Researcher: The target is the glutamine amidotransferase type-2 domain of Tropheryma whipplei glutamine--fructose-6-phosphate aminotransferase [isomerizing].

Target: CGIIGYSGPRPAAEVLLKGLERLEYRGYDSAGIAVVTDKAYIESVKKSGKLNVLKTCLERRTTPIVGSTGIGHTRWATHGEPSDRNAHPHMDTEQSLAIVHNGIIENSDVLKRELLASGKSFTSETDTEVVAHLLSDAFKKTQDLVQAFVEVTQRLEGAFAVVAIHKDQPNTIVAAKNNSPLLLGFGQGENFLASDIAAFAEYTQRVANIDQERIVALSGD

Starting binder: MKLKDALRKARRIVRENPGYEGHIVYNYDPDKKKAKFIVYLWFDDDDEAIIIEIPFDFNFYDPD

Predicted complex (target, then binder):
């Protein structure tokens, strides 16, 4: 699985798609992106199949996705049939935030039962959607995505990298790294997050590592 | 130091070093409950950045 995040002056959808292409050094069964648009909402497109399915879908849009901040994900087929509903990114019910995730949330079944009991509905079978709902609830309280990550990640068990964007903080990407690959890239006036340097290497060679068990945030302002 | 003061200091460092490409990263260690901004300053084709860390109080959630 592969992650890319971008915030900067370039069209995020194009940067994300190129990054996913560079992560396609293995066969994968789904890909997707989510971008905070210039109209302050999140647009997300995800497709099962090869990257070309996603590329074609994006090229055929009558209204292109326009925005400077976004995240993308690609998944390798390891178990079961791929589906659009289980591809990343995943969003909360209100479509206020989007997340991508590598790794395993070991206690996702316990957390999911709590969310179901509180009235949440799930559109996928992923442990990633569990995190999306937790972040959404936390954000309603904190009104800040970094604070939401601080609260939610304390409840997560396992090895994971989670990266999120929120429509109310359109220049900010927040990530949690816990024993799953994630690093930073820095271009001129622009910021990258990725699970592998290959995702942004054509844009910049300026890289920073993230220590184990950290929450980081990047903002254009 | 509180978050807003730390961010202001980080932004000032970038502004006062215009020959460098500057980037500011929020970094939080949940085990130690310590927050900081990390300022990276790259000059030209240098392999490594100058790194400046600006710690601030974890409990910035309380603005008053």
């Amino acid at each position: 699985c592969g992650i890319i995040g971008y915030s900067g002056p370039r069209p995020a959808a194009e940067v994300l798609l190129k990054g996913l292409e560079r992560l396609e050094y293995r066969g994968y069964d789904s890909a997707g992106i989510a971008v905070v648009t210039d109209k302050a909402y999140i647009e997300s497109v995800k497709k099962s199949g090869k990257l070309n399915v996603l590329k074609t879908c994006l090229e055929r849009r009558t209204t292109p996705i326009v925005g400077s901040t976004g995240i993308g994900h690609t998944r390798w087929a390891t178990h079961g049939e791929p589906s659009d509903r289980n591809a990343h990114p995943h969003m909360d019910t209100e479509q206020s935030l989007a997340i991508v995730h590598n790794g395993i949330i070991e206690n996702s079944d316990v957390l999911k039962r709590e969310l179901l009991a509180s009235g949440k509905s799930f559109t996928s079978e992923t442990d990633t959607e569990v995190v999306a709902h937790l972040l959404s609830d936390a954000f309603k309280k904190t009104q800040d995505l970094v604070q939401a990550f601080v609260e939610v990640t304390q409840r997560l068990e396992g090895a994971f990298a989670v990266v999120a964007i929120h429509k109310d903080q359109p220049n900010t990407i927040v990530a949690a790294k816990n024993n799953s690959p994630l690093l930073l890239g820095f271009g001129q006036g622009e910021n990258f997050l990725a699970s592998d340097i290959a995702a942004f290497a054509e844009y910049t060679q300026r890289v920073a590592n993230i220590d184990q068990e950290r929450i980081v945030a990047l903002s254009g302002d | 130091m509180k978050l807003k003061d730390a961010l202001r200091k980080a932004r000032r460092i970038v502004r006062e070093n215009p020959g460098y490409e500057g980037h500011i990263v929020y970094n939080y260690d949940p085990d130690k409950k310590k927050a900081k901004f990390i300022v990276y300053l790259w000059f030209d084709d240098d392999d490594e950045a100058i790194i400046i860390e600006i710690p601030f109080d974890f409990n910035f959630y309380d603005p008053d």

All structures and binding outcomes here are computed, not measured.

One binder variant combines Tyr26 to Phe, Trp42 to Phe and Phe60 to Pro. On the target, Tyr26 touches Val146 and Ala217, Trp42 touches Phe186 and Arg206, and Phe60 touches Gln147. Which way does binding move?

Modeller: Predicted binding improves, and this becomes the parent sequence. Both new phenylalanines keep their predecessors' contacts, Pro60 meets target Val150, and binder Asp46 and Asp47 reach target Arg206. Plain rings may suffice on these largely nonpolar patches, but no substitution can be credited individually.

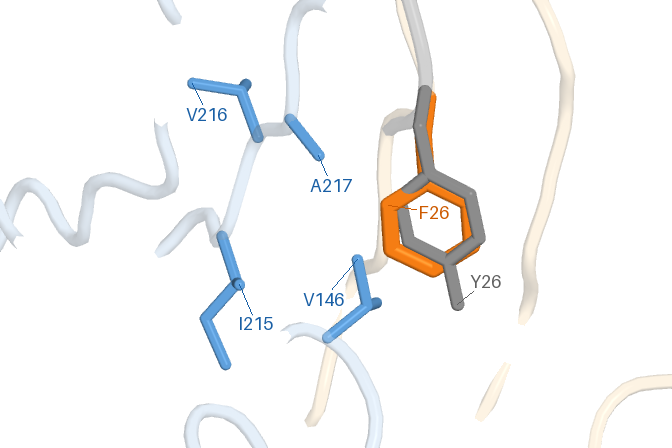
Tyr26 to Phe, old side chain gray and new orange, with target residues including Val146 and Ala217 in blue. Throughout, dashed lines are the polar contacts of just the one model drawn; the description keeps to bonds found in a majority of the models.

Researcher: What happens with His23 to Lys and Asn27 to His? His23 rests on target Phe186 and hydrogen-bonds to Asn191 and the Gly187 backbone, while Asn27 grazes target residues 214 to 216.

Modeller: Binding is predicted to fall sharply. Lys23 keeps those contacts and adds a bond to the target's Glu190 backbone. His27 presses against target Arg214 and Val216, where a ring may fit poorly.

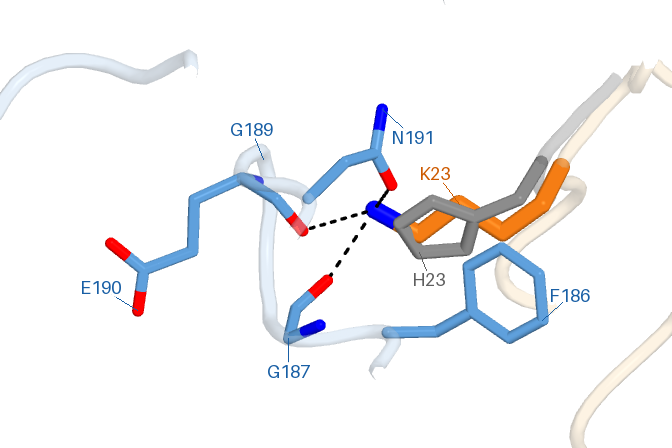
His23 to Lys, beside target Phe186, Gly187, Glu190 and Asn191.

Researcher: Might Val25 to Tyr, Phe42 to Trp and Asp44 to Trp weaken binding? Val25 sits among target Leu184, Phe186, Val216 and Leu218. Phe42 touches target Phe186 and Arg206, and Asp44's backbone bonds to that arginine.

Modeller: Yes, much poorer binding is expected. Those contacts persist and Trp42 adds target Val207, but binder Asp46 and Asp47 lose Arg206. Tyrosine may be too large for the hydrophobic patch, or Trp44 may disturb its loop.

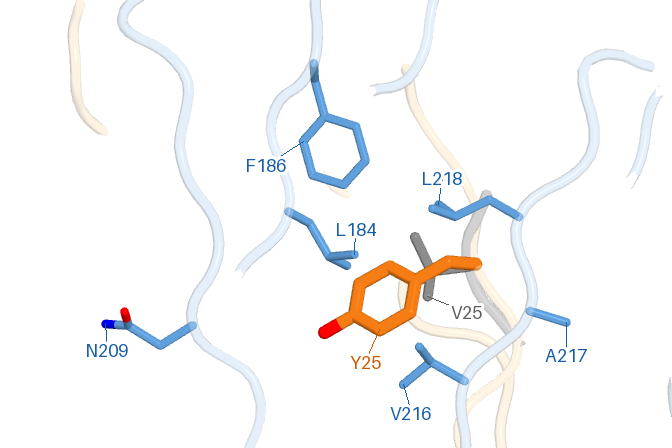
Val25 to Tyr, among target Leu184, Phe186, Val216 and Leu218.

Researcher: How do Glu21 to Leu, Val25 to Ile and Asp46 to Trp alter recognition? Glu21 touches target Gln188 and bonds to the Gly189 backbone, Val25 occupies the hydrophobic patch, and Asp46's backbone bonds to target Arg206.

Modeller: Modelled recognition worsens greatly. Leu21 touches target Gly187, Gln188 and Arg206 but loses the hydrogen bond, while Ile25 and Trp46 retain the old contacts. Again, extra bulk at 25 or tryptophan replacing a loop aspartate could be responsible.

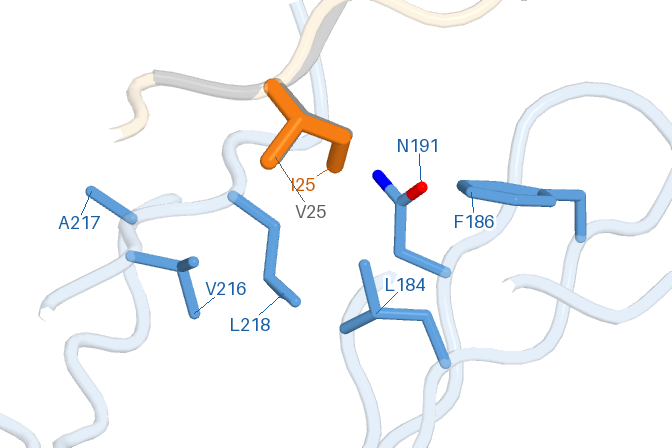
Val25 to Ile, among target Leu184, Phe186, Val216 and Leu218.

Researcher: In the binder's loops, Pro30 touches target Gln154, and Asp47 touches target Gln205 and Arg206. Which way does binding go with Pro30 to Met and Asp47 to Asn?

Modeller: Predicted binding improves slightly, and both substitutions enter the parent sequence. Asn47 keeps the same partners. Met30 lies along target Glu213, Arg214 and Ile215, bonding backbone to backbone with Glu213. Proline lacks a backbone NH, so replacing it plausibly extends the strand pairing.

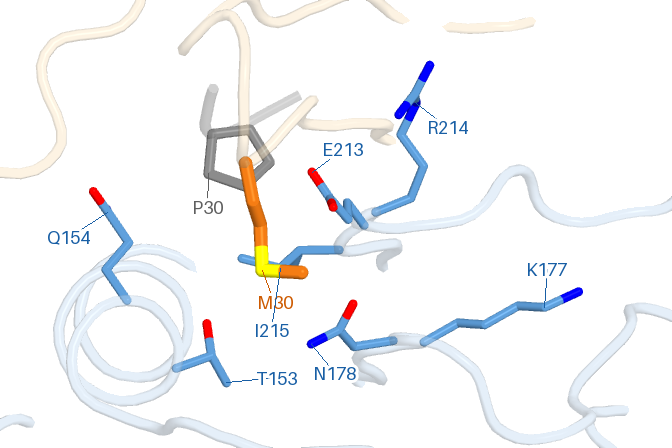
Pro30 to Met, near target Gln154, Glu213, Arg214 and Ile215.

Researcher: What happens with Phe26 to Tyr and Phe58 to Trp? Both phenylalanines touch target Val150, and Phe26 also meets target Val146 and Ala217.

Modeller: Computed binding stays about level. Tyr26 loses Val150, while Trp58 adds target Gln147. This helical surface seems to accept different aromatic rings.

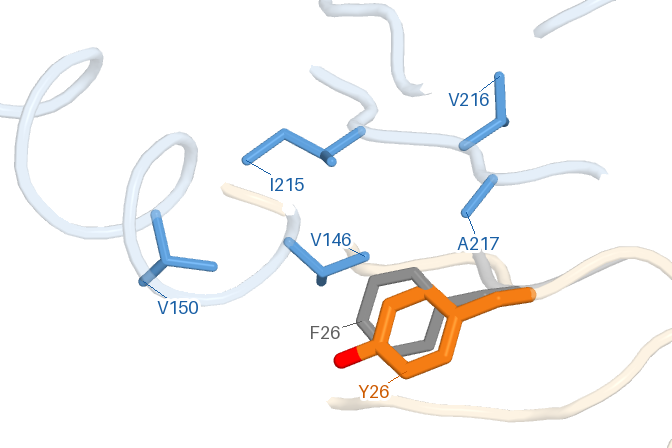
Phe26 to Tyr, beside target Val146, Val150 and Ala217.

Researcher: Might His23 to Lys with Phe43 to Ala bind more poorly? His23 contacts target Phe186, Gly187 and Asn191, while Phe43 only brushes target Arg206.

Modeller: No, similar binding is expected. Lys23 again adds the target's Glu190 backbone, and Ala43's backbone bonds to Arg206 as binder Asp44 lets go. Lysine appears tolerated, which points to His27 in the earlier decline.

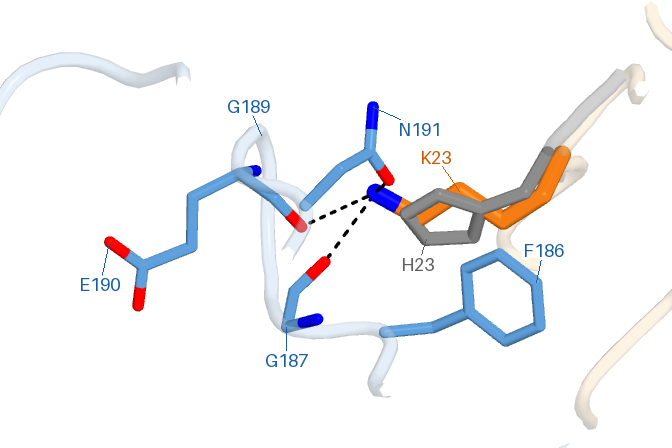
His23 to Lys, near target Phe186, Glu190 and Asn191.

Researcher: How do Glu21 to Thr, Asn27 to Trp and Asp46 to Gln affect recognition? On the target, Glu21 contacts Gln188 and Gly189, Asn27 skims residues 214 to 216, and Asp46 bonds to Arg206.

Modeller: Predicted recognition worsens. Thr21 hydrogen-bonds to Gln188, Gln46 keeps the backbone bond, and Trp27 lies against target Ile210, Arg214 and Val216. A ring at 27 is again suspect despite its added contact, though it is not isolated here.

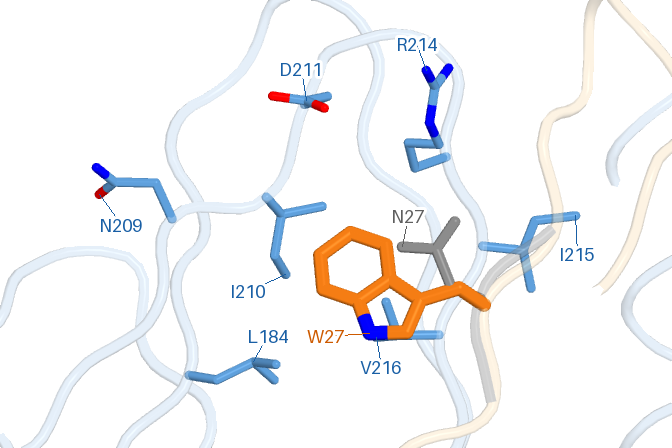
Asn27 to Trp, beside target Ile210, Arg214 and Val216.

Researcher: Does binding shift with Glu21 to Thr, Tyr61 to Lys and Asp62 to Gly? Glu21 meets target Gln188 and Gly189, Tyr61 rests on target Glu151, and Asp62 hardly reaches target Gln147.

Modeller: No clear shift is predicted. Thr21 again bonds to Gln188, while Lys61 and Gly62 make only glancing contact. Threonine therefore seems an unlikely cause of the previous decline.

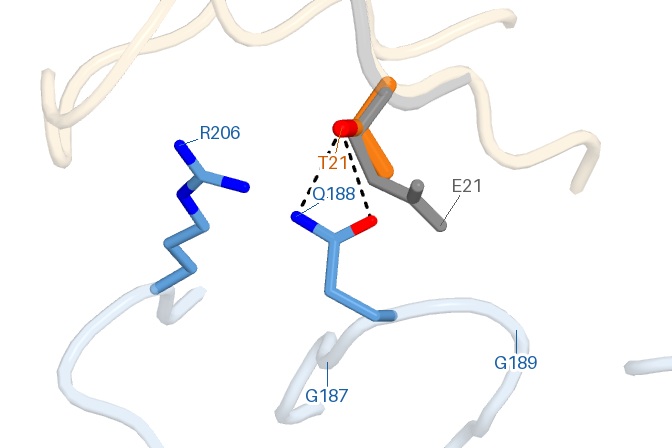
Glu21 to Thr, near target Gln188, Gly189 and Arg206.

Researcher: What happens with Asn27 to Asp, Asp31 to Arg and Asp45 to Gly? Asn27 grazes target Arg214, Asp31 sits near the like charge of target Glu213, and Asp45 brushes target Arg206.

Modeller: Binding is expected to stay put. Asp27 forms a salt bridge with Arg214, and Arg31 with Glu213. The cost of stripping water from these charges may cancel their attraction.

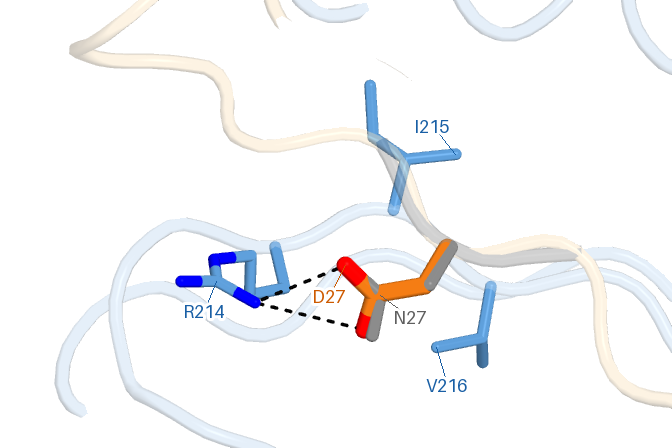
Asn27 to Asp, beside target Arg214, Ile215 and Val216.

Researcher: Phe58 touches target Val150, and Tyr61 touches target Glu151. Might Phe58 to Trp with Tyr61 to Ser weaken binding?

Modeller: No, predicted binding is similar. Trp58 adds target Gln147, while Ser61 makes little contact, suggesting that the ring at 61 is dispensable.

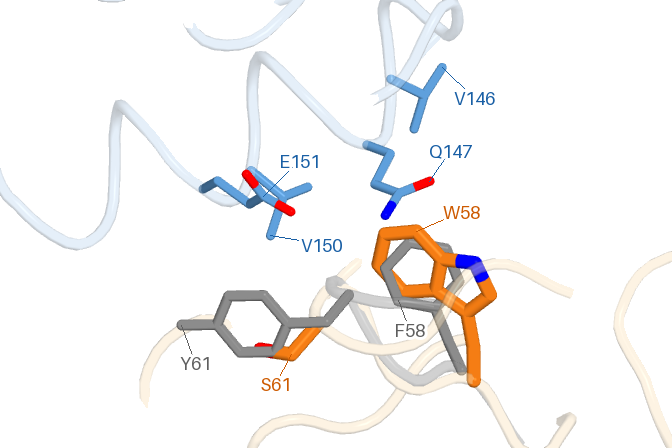
Phe58 to Trp and Tyr61 to Ser, near target Gln147, Val150 and Glu151.

Researcher: How does recognition respond to Glu21 to Thr, His23 to Lys and Asn27 to His together? Glu21 and His23 contact the target between Phe186 and Asn191, and Asn27 skims target residues 214 to 216.

Modeller: Modelled recognition worsens. Thr21 makes almost no contact, Lys23 adds its bond to target Glu190, and His27 presses on target Val216. The first two substitutions are tolerated elsewhere, so His27 is the likeliest cause.

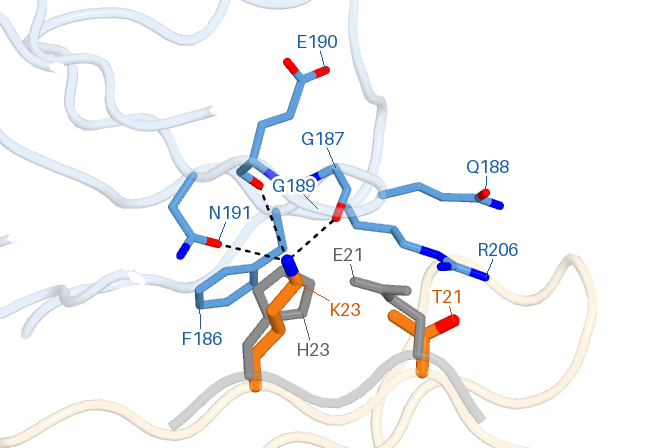
His23 to Lys and Glu21 to Thr, near target Phe186, Gln188, Glu190 and Asn191.

Researcher: Does binding move with His23 to Val, Phe42 to Trp and Pro60 to Thr? On the target, His23 and Phe42 share Phe186, His23 bonds to Gly187 and Asn191, and Pro60 contacts Gln147 and Val150.

Modeller: Predicted binding hardly moves. Val23 keeps Phe186 without the hydrogen bonds, Trp42 keeps its predecessor's partners, and Thr60 retains Val150. Covering Phe186 may matter more than polar bonds from position 23.

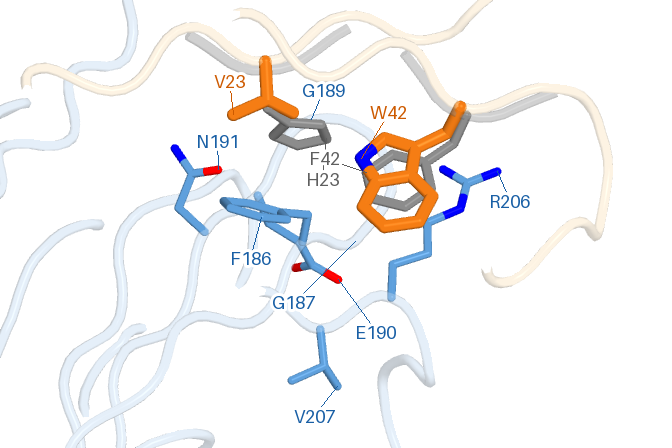
His23 to Val and Phe42 to Trp, around target Phe186, Asn191 and Arg206.

Researcher: What happens with Tyr28 to Phe and Tyr61 to Arg? Tyr28 lies against target Val150 and Ile215, pairing with the latter's backbone, and Tyr61 touches target Glu151.

Modeller: Computed binding stays about the same. Phe28 preserves those contacts, so the hydroxyl seems unnecessary. Arg61 approaches the like charge of target Lys141 without evident cost.

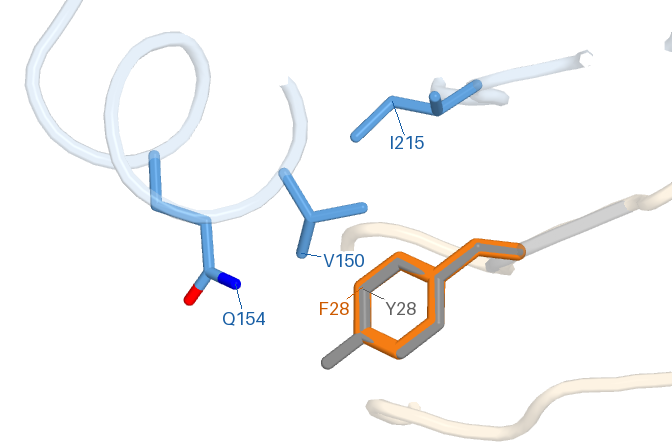
Tyr28 to Phe, beside target Val150, Gln154 and Ile215.

Researcher: Might Asn27 to Asp and Asp31 to Arg, by themselves, bind more poorly? The original residues lie near target Arg214 and Glu213, respectively.

Modeller: No, similar binding is expected. Both salt bridges form again, while binder Lys36 sits near Arg214, a repulsion that could offset them. Small, charged aspartate seems to fit position 27 more easily than a ring.

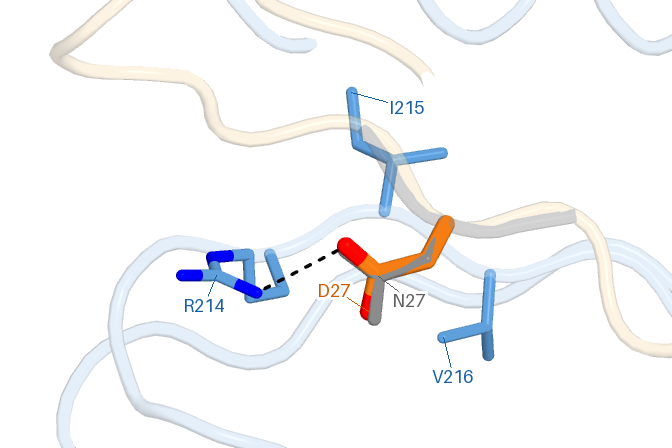
Asn27 to Asp, near target Arg214 and Val216.

Researcher: How do Asp29 to Gln, Met30 to Tyr and Pro60 to Gly alter recognition? Asp29 forms a salt bridge with target Arg214, Met30 lines target residues 213 to 215, and Pro60 contacts target Gln147 and Val150.

Modeller: Predicted recognition improves slightly, making this the parent sequence. Gln29 hydrogen-bonds to Arg214, and Tyr30 keeps the backbone pairing while adding target Thr153. Gly60 makes little contact, but binder Tyr61 settles on target Val146 and Gln147. Broader aromatic contact may help, though the contributions cannot be separated.

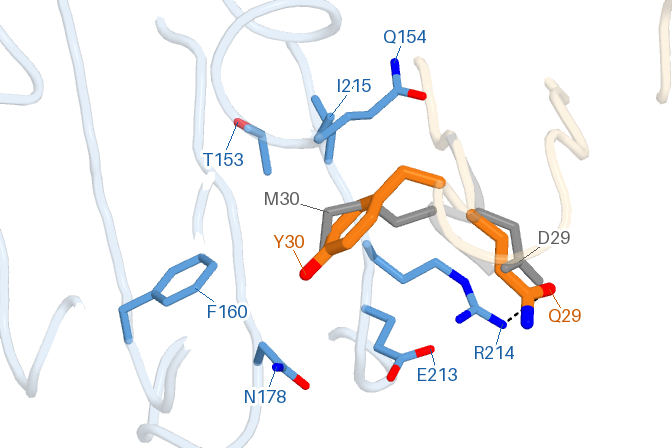
Met30 to Tyr and Asp29 to Gln, near target Thr153, Glu213, Arg214 and Ile215.

Researcher: Which design is best overall, and what does this target want?

Modeller: That last variant, predicted to bind far better than the start, carries Phe26, Gln29, Tyr30, Phe42, Asn47 and Gly60: MKLKDALRKARRIVRENPGYEGHIVFNYQYDKKKAKFIVYLFFDDDNEAIIIEIPFDFNGYDPD

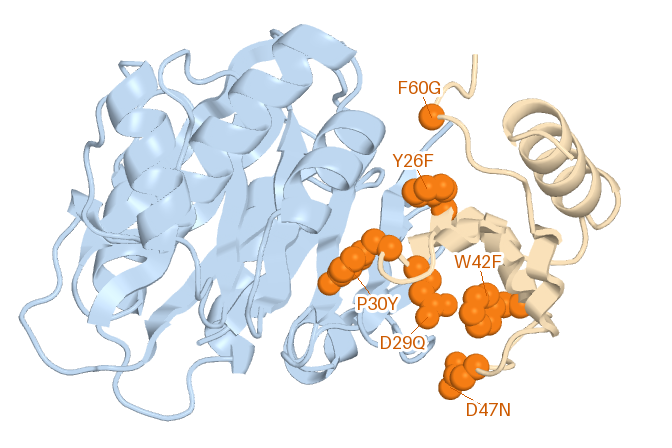
The final complex, target pale blue and binder pale orange, with side chains that differ from the start as orange spheres.

Modeller: The predictions favor a binder whose backbone at 26, 28 and 30 pairs with target Ala217, Ile215 and Glu213, with aromatic side chains reaching the neighbouring helix. They favor valine at 25 on the hydrophobic patch, aromatics at 40 and 42 against target Phe186, and a small, polar run at 44 to 47 beside target Arg206, although position 40 is never varied.

Binder positions 21, 23, 60 and 61 accept varied side chains, and added salt bridges at 27 and 31 bring no predicted gain. The predictions argue against rings at 27, larger residues at 25 and tryptophan at 44 or 46, though all of these appear only alongside other substitutions.